# Substitutions in a minibinder against Gp29

The target is Gp29 from Caudoviricetes.

Target sequence: MKTKKCTKCGETKPVIEFHSDRSRKDKLNPHCKRCVYEYHEGRREYNRATARARYRANREATLERSQASYDLHQSVTARRATRHGKPWTEEEVAFLRSDHGLTSYQVAIKLGRTYAAVHSRIYRPET

Starting binder: SIEMMIESIEEDIILLEDILTDPEQLKTAREIKRKFEKLKAKTGMSEEDFYDELMKIQNEADDLIEEVQRDIKDGKGDFNFDAPFQ

Modelled complex:
């Protein structure tokens, strides 16, 4: 049985335990299939951990900036809201549910409602 | 999520272009919009690199929003708060 020593783990294994590698003298990867697998598994976890750490590091700043954006949208739409406090009509609700392609800000401007009123109506299911 | 970031950036740009009258602030908003549209048109980027570039654009938009809010609070600047024509 033909064998090869893995240069990573140091174990001598049958050549079936090594991937093909045409760039090598013996046409085999110097690392066994197990070592290659463990390296890639470790790299995937490292990438996930890095993404999680980046998200957490930016979370506080992101929350503050999201609030500032929301407050400005609400402030501008509130100044323009001609229908503020008036009952929602069936036509307005039907428009909200249609495939209008507008952002919540644009909908608020179009309907004469506040940004908060549009968001509240969107996330309130009718049952 | 990336989709929520894209929507947030879109809404910020629309708001800013709607209310800004100051040429320097409008120039900044239009630069942010140009970068955003260019990023959305790119192909072949990894999801990680795309996320990082979106974060840069979101930060630029948020910085301008905070500046505008400070100006409004301080009674500085001139902004278009009137309802647009139909």
């Amino acid at each position: 049985m033909k064998t090869k020593k893995c240069t990573k783990c140091g174990e001598t294994k049958p050549v079936i335990e090594f991937h093909s590698d045409r760039s090598r003298k013996d046409k085999l990867n110097p690392h066994c299939k197990r070592c290659v697998y463990e390296y890639h598994e470790g790299r995937r976890e490292y990438n996930r951990a890095t993404a999680r750490a980046r998200y957490r590091a930016n979370r506080e700043a992101t929350l503050e900036r999201s609030q500032a954006s929301y407050d400005l949208h609400q402030s501008v739409t509130a100044r323009r809201a001609t229908r503020h406090g008036k009952p929602w009509t069936e036509e307005e609700v039907a428009f909200l549910r249609s495939d209008h392609g507008l952002t919540s800000y644009q909908v608020a401007i179009k309907l004469g409602r506040t940004y908060a009123a549009v968001h509240s109506r969107i996330y309130r299911p009718e049952t | 999520s990336i989709e929520m970031m894209i929507e947030s950036i879109e809404e910020d740009i629309i708001l800013l272009e709607d209310i800004l009258t100051d040429p320097e602030q409008l120039k900044t908003a239009r630069e942010i919009k140009r970068k955003f549209e260019k990023l959305k048109a790119k192909t072949g980027m990894s999801e990680e690199d795309f996320y990082d570039e979106l974060m840069k654009i979101q930060n630029e938009a948020d910085d301008l929003i905070e500046e505008v809010q400070r100006d409004i609070k301080d009674g500085k600047g001139d902004f278009n708060f009137d309802a647009p024509f139909q």

All structures and binding outcomes here are computed, and would need experiments to confirm them.

## Q69I+F81L

Following Q69I+F81L, the complex is predicted to be more stable. On binder helix 3, Ile69 gives up glutamine's hydrogen bond to the target's Ala68 backbone but still rests against target Ala68 and Leu72, a nonpolar patch that plausibly suits it. In the binder's loop, Leu81 loses target Val76 while holding Arg79 and Arg80. Salt bridges also appear from binder Glu66 and Asp82 to target Arg65 and Arg79, respectively. Either substitution could be responsible, and this candidate becomes the baseline.

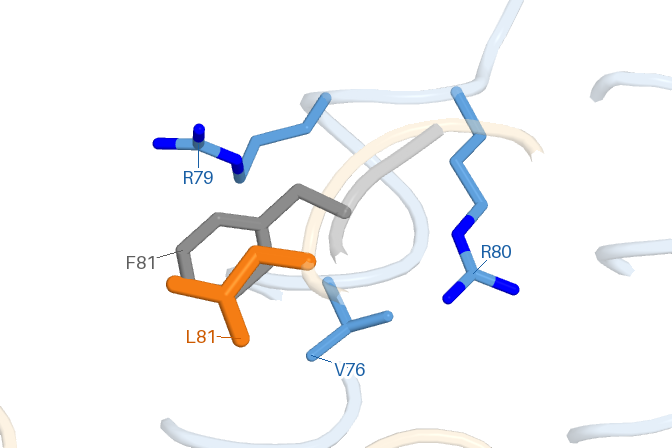
F81L beside target Val76, Arg79 and Arg80, with the old side chain gray, the new one orange and target residues blue. These views use one predicted model apiece and draw its polar contacts as dashes; some don't hold up in repeat predictions, and the text doesn't count them.

## E11G+F85M

Incorporating E11G+F85M is expected to leave affinity about the same, so the baseline stays. Glu11, on binder helix 1, hydrogen-bonds to target Tyr115 and the backbone of Ser104 and Tyr105; glycine keeps only a backbone bond to target His73. Binder loop position 85 makes no lasting contact either way. Perhaps glutamate's bonds barely repay the cost of taking its charge out of water.

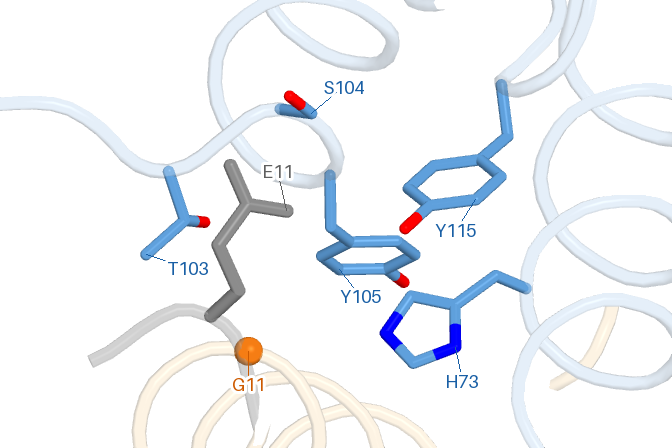
E11G with target His73, Ser104, Tyr105 and Tyr115.

## E11D+I65A

With E11D+I65A, the binder is predicted to bind less avidly. Binder Asp11 still finds hydrogen bonds around target Thr103 and Tyr115, whereas Ala65 on helix 3 no longer reaches target Leu72. That lost nonpolar contact is a plausible cause, though the pair does not isolate it.

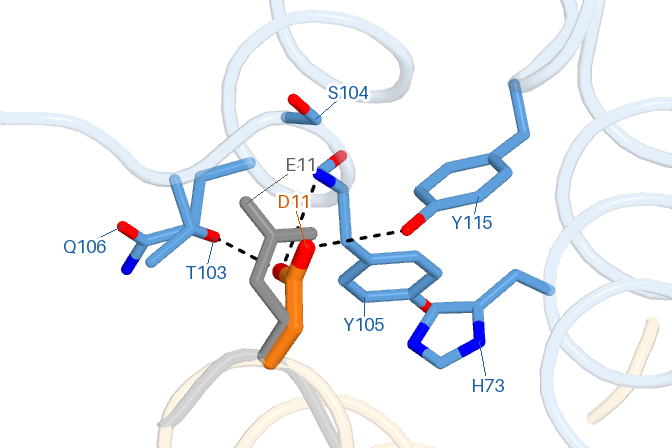
E11D with target His73, Thr103, Tyr105 and Tyr115, the old binder overlaid on the new pose.

## E11G+I14V

Next to the baseline, the E11G+I14V variant is modelled to bind about equally well, and it is not kept. Binder Gly11 only grazes target His73 and Thr103, while Val14, a helical turn along, retains target Tyr105 and Gln106 but loses Thr103. Again, the glutamate's polar network goes at little apparent net cost.

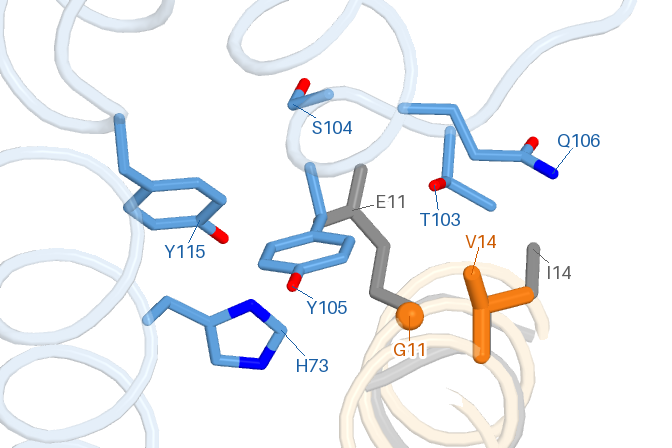
E11G+I14V with target His73, Thr103, Tyr105 and Gln106.

## L15G+V68L

Predicted engagement of the target by the L15G+V68L variant wanes sharply. In the baseline, binder Leu15 on helix 1 nestles among target Leu72, His73, Val76 and Tyr105, while binder Val68 on helix 3 just brushes that Leu72. The candidate cannot be placed reliably, so its contacts are unknown. Glycine would be expected to empty the pocket and loosen the helix.

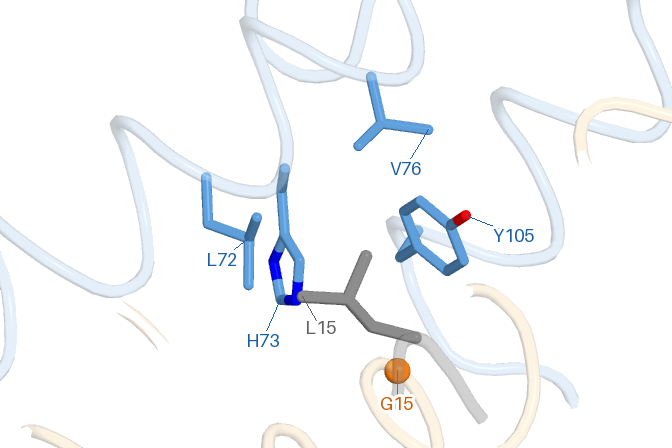
L15G with target Leu72, His73, Val76 and Tyr105.

## I65T+A83D

Following I65T+A83D, the modelled complex is less stable. Binder Ile65 lies against target Ser69 and Leu72, but the smaller, more polar threonine hardly reaches Leu72. Binder loop position 83 touches target Arg80 before and after, gaining no salt bridge. Reduced packing at position 65 is again the likelier explanation.

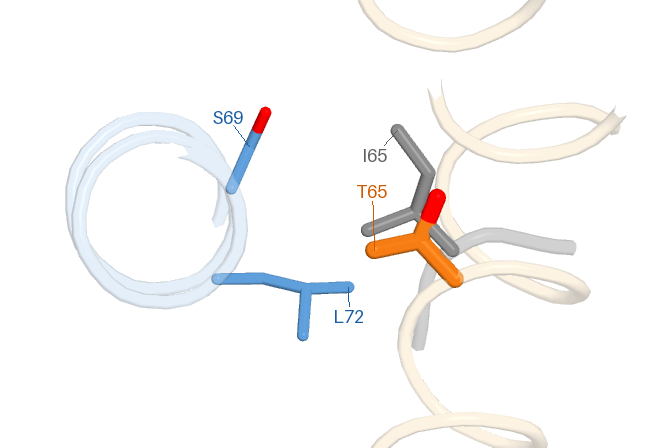
I65T with target Ser69 and Leu72.

## E11Y+D12N

Incorporating E11Y+D12N is predicted to reduce affinity. Binder Tyr11 hydrogen-bonds to target Ser104 but lacks glutamate's bonds to Tyr115 and the nearby target backbone. Binder Asn12 preserves the bond to target Ser69. Since glycine is tolerated at position 11, missing bonds alone explain little; tyrosine's bulk or the lost charge at position 12 may matter.

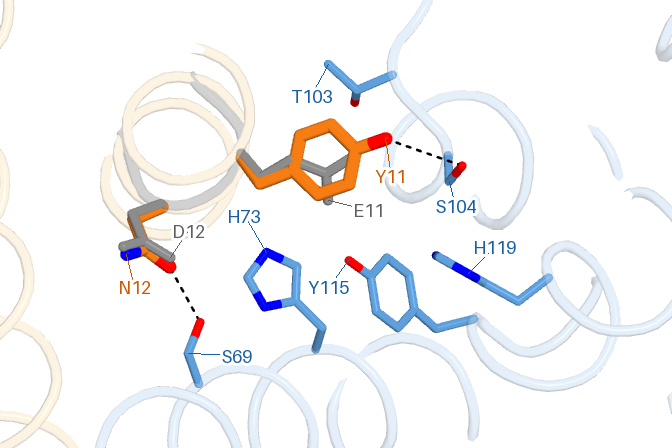
E11Y+D12N with target Ser69, His73, Ser104 and Tyr115, the old binder overlaid on the new pose.

## D18Y+L81Y

With D18Y+L81Y, the binder is expected to bind far less avidly. On binder helix 1, Tyr18 still touches target Tyr105 but forfeits aspartate's hydrogen bond to it and the salt bridge to target Arg80. Binder Tyr81 reaches target Val76, yet the binder shifts and its residues 80 and 81 lose their backbone bonds to that arginine. Releasing target Arg80 probably contributes to the drop.

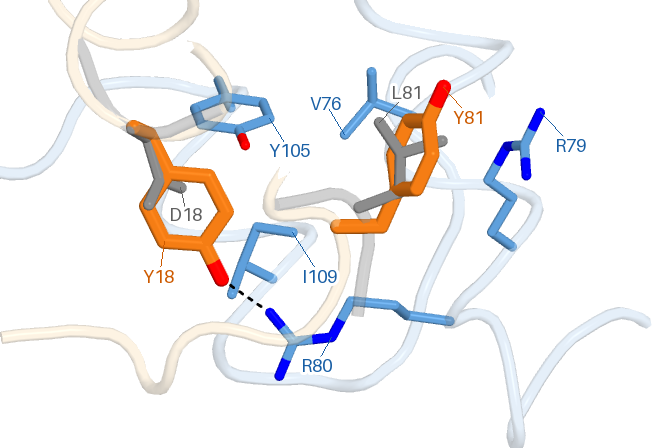
D18Y+L81Y with target Val76, Arg79, Arg80 and Tyr105, the old binder overlaid on the new pose.

## L15V

Next to the baseline, the L15V variant is predicted to bind worse. Binder Val15 keeps target Leu72, His73 and Tyr105 but falls short of Val76, and salt bridges to target Arg65 disappear elsewhere. This lone substitution suggests that being nonpolar is not enough here: the pocket seems to need leucine's reach and shape.

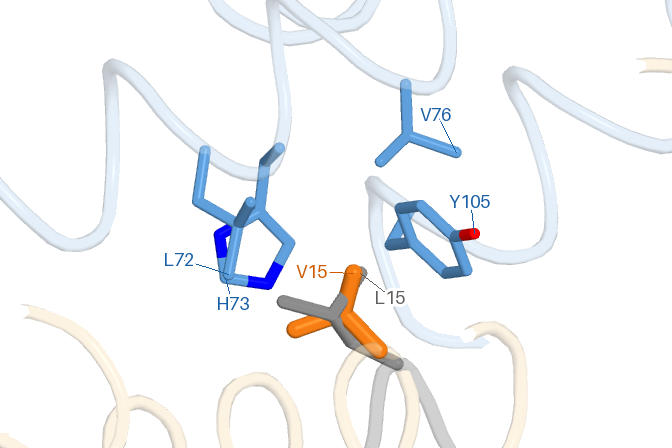
L15V with target Leu72, His73, Val76 and Tyr105.

## L15H+N59Y

Computed engagement by the L15H+N59Y variant falls steeply. The substitutions replace the binder's pocket-filling leucine and its helix 3 asparagine, which hydrogen-bonds to target Arg65. No trustworthy arrangement emerges to show new contacts. A polar ring may suit the largely nonpolar pocket poorly, but N59Y could share the blame.

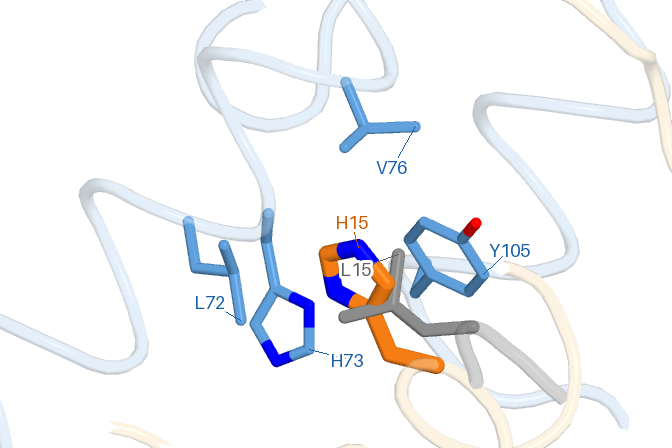
L15H with target Leu72, His73, Val76 and Tyr105.

## I14V+D74S

Following I14V+D74S, the complex is computed to be more stable, and both substitutions join the baseline. Binder Val14 touches target Thr103, Tyr105 and Gln106 just as isoleucine does, and position 74 on binder helix 3 has no persistent contact in either form. Binder Glu11 adds a hydrogen bond to target Ser104, but otherwise the contacts leave the gain unexplained.

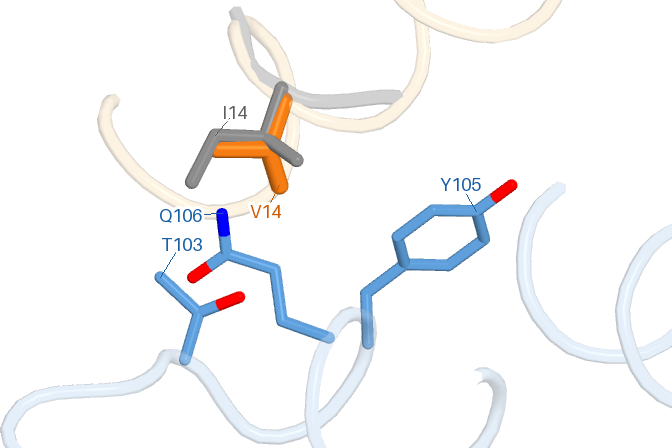
I14V with target Thr103, Tyr105 and Gln106.

## L15F+I69V

Incorporating L15F+I69V is expected to reduce affinity greatly. Binder Phe15 has the same target neighbours as leucine, but nearby binder Glu11 loses bonds to target His73 and Ser104 while gaining one to Tyr115. Binder Val69 loses target Ala68. An overfilled pocket, thinner packing on helix 3, or both could account for it.

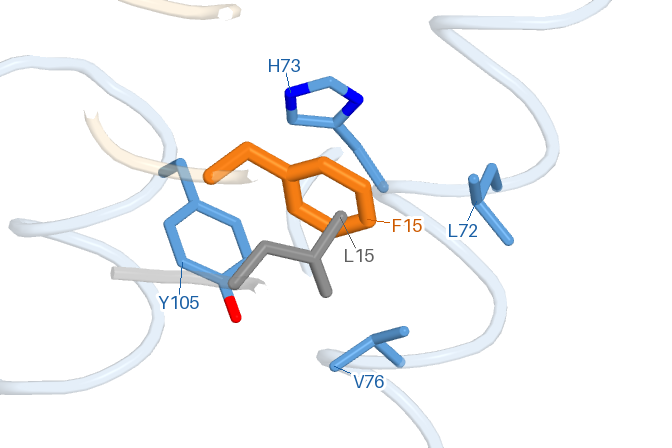
L15F with target Leu72, His73, Val76 and Tyr105.

## D12F+I69R

With D12F+I69R, the modelled binder holds the target much less avidly. Binder Phe12 trades a hydrogen bond to target Ser69 for glancing contact. Binder Arg69 still lies against target Ala68 and Leu72, but brings a charge to a nonpolar patch. Either change could be costly. Target Arg65 also loses its salt bridges with binder Asp63 and Glu66, pairing with Asp62 instead.

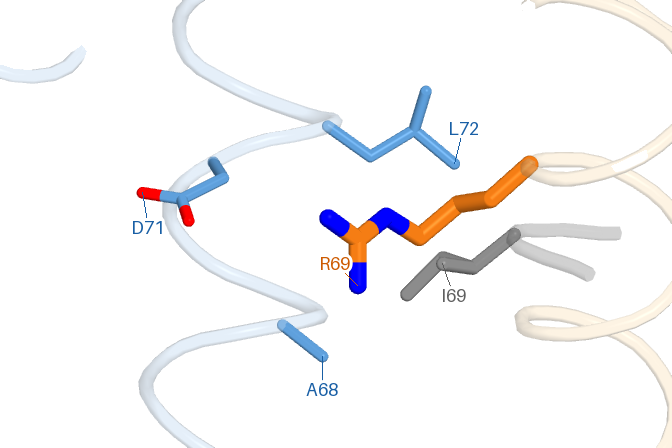
I69R with target Ala68, Asp71 and Leu72.

## I19L

Next to the baseline, the I19L variant is computed to bind worse. On binder helix 1, Leu19 keeps target Val76 and adds Leu72, while binder Val14 slips off target Thr103. The contacts offer no clear explanation, and touching more of the target need not mean fitting it better.

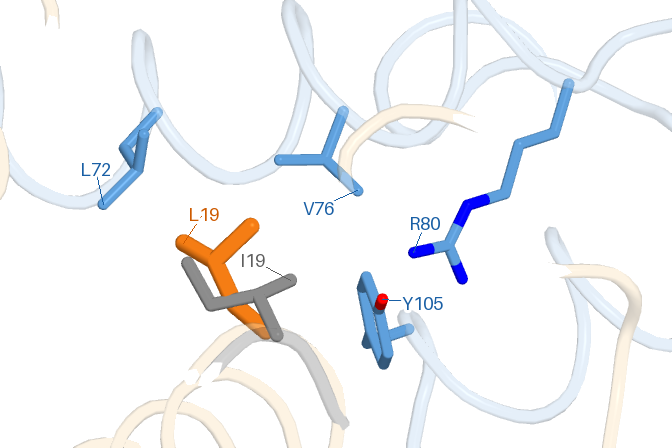
I19L with target Leu72, Val76, Arg80 and Tyr105.

## D63W+I65T

Engagement by the D63W+I65T variant is predicted to weaken. On binder helix 3, Trp63 abandons the salt bridge to target Arg65 and meets target Tyr39, Gly42, Arg43 and Tyr46 as the binder repositions. Binder Thr65 loses target Leu72. The new surface apparently fails to repay those losses.

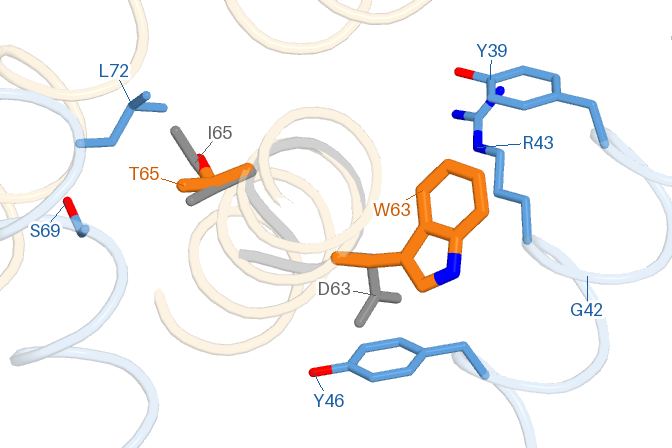
D63W+I65T with target Tyr39, Arg43, Tyr46 and Leu72, the old binder overlaid on the new pose.

## D62F

Following D62F, the predicted complex is more stable, and this candidate becomes the baseline. Asp62 on binder helix 3 merely leans on target Arg65, without a salt bridge. Phenylalanine spreads across target Thr62, Arg65, Ser66 and Ser69, and binder Tyr51 gains contact with target Tyr55. The ring probably helps by covering more of the target helix while removing an unpaired charge.

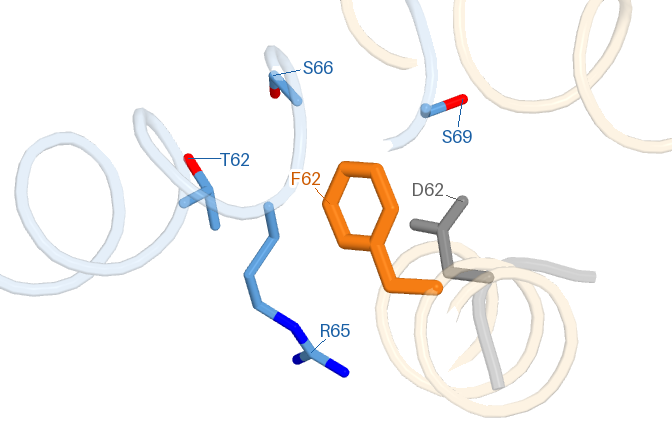
D62F with target Thr62, Arg65, Ser66 and Ser69.

## E11N+D63Q

Incorporating E11N+D63Q leaves predicted affinity about the same, so neither is kept. Binder Asn11 reproduces much of glutamate's hydrogen bonding around target Thr103, Ser104 and Tyr105. Binder Gln63 only skims target Arg65, suggesting that aspartate's salt bridge is dispensable or that its loss is offset.

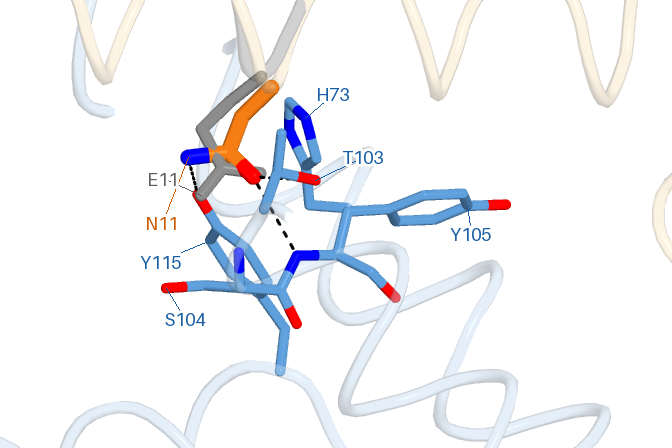
E11N with target Thr103, Ser104, Tyr105 and Tyr115.

## E66R

With E66R, the binder is expected to bind less avidly. Glu66 on binder helix 3 forms a salt bridge with target Arg65, whereas arginine finds no stable partner. Swapping attraction for like-charge repulsion is the natural reading, although contacts elsewhere also change.

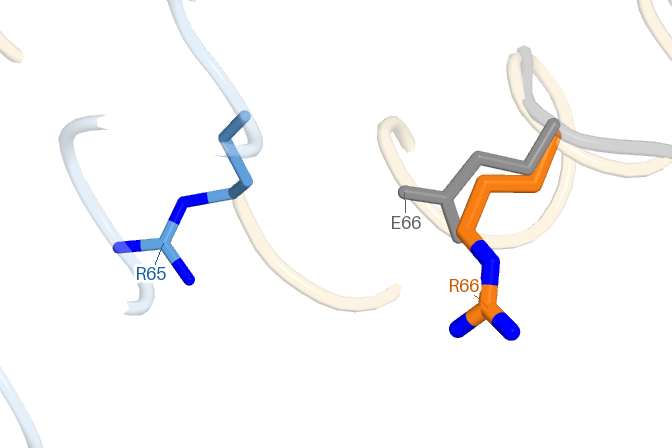
E66R with target Arg65.

## L15I+E66P

Next to the baseline, the L15I+E66P variant is modelled to bind worse. Binder Ile15 reaches the same target residues as leucine, though it branches differently. Binder Pro66 loses the salt bridge to target Arg65 and may distort helix 3, so isoleucine's own effect remains unknown.

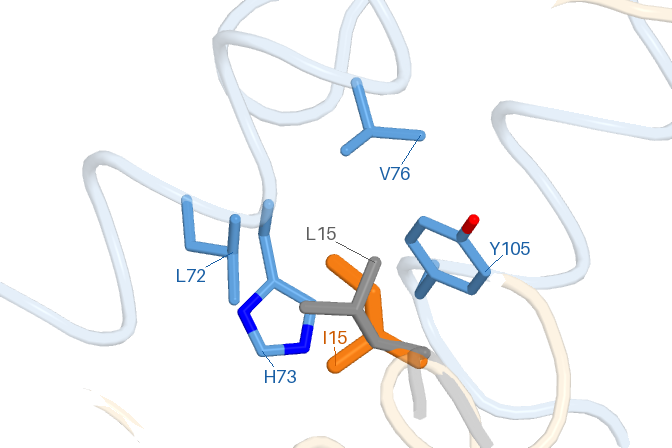
L15I with target Leu72, His73, Val76 and Tyr105.

## The resulting design and what Gp29 wants

The best design carries I14V+D62F+Q69I+D74S+F81L. It is predicted to bind far better than the starting binder, with a confidently modelled interface.

Final binder: SIEMMIESIEEDIVLLEDILTDPEQLKTAREIKRKFEKLKAKTGMSEEDFYDELMKIQNEAFDLIEEVIRDIKSGKGDFNLDAPFQ

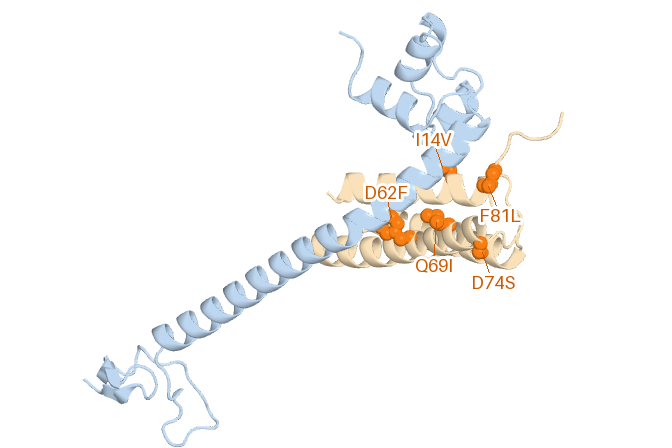
The whole final complex, with the target pale blue, the binder pale orange and side chains that differ from the start as orange spheres.

The predictions favor a closely fitted nonpolar core. On binder helix 1, that means leucine at 15, seated among target Leu72, His73, Val76 and Tyr105, with isoleucine at 19 and valine or isoleucine at 14. On helix 3, they favor phenylalanine at 62 and, on evidence from paired substitutions, isoleucines at 65 and 69 against target Leu72.

Around that core, they favor acids facing the target's arginines: binder Glu66 for Arg65 and, less directly tested, binder Asp18 for Arg80. The best design also keeps binder Asp12 bonded to target Ser69, and Leu81 in a loop that holds target Arg79 and Arg80. Binder position 11 appears more forgiving than its hydrogen bonds suggest.

The predictions argue against shrinking binder position 15 or reversing the charge at 66. Paired substitutions also warn against rings at 15, smaller residues at 65, arginine at 69, proline at 66, and aromatics replacing the bonded aspartates at 12, 18 and 63.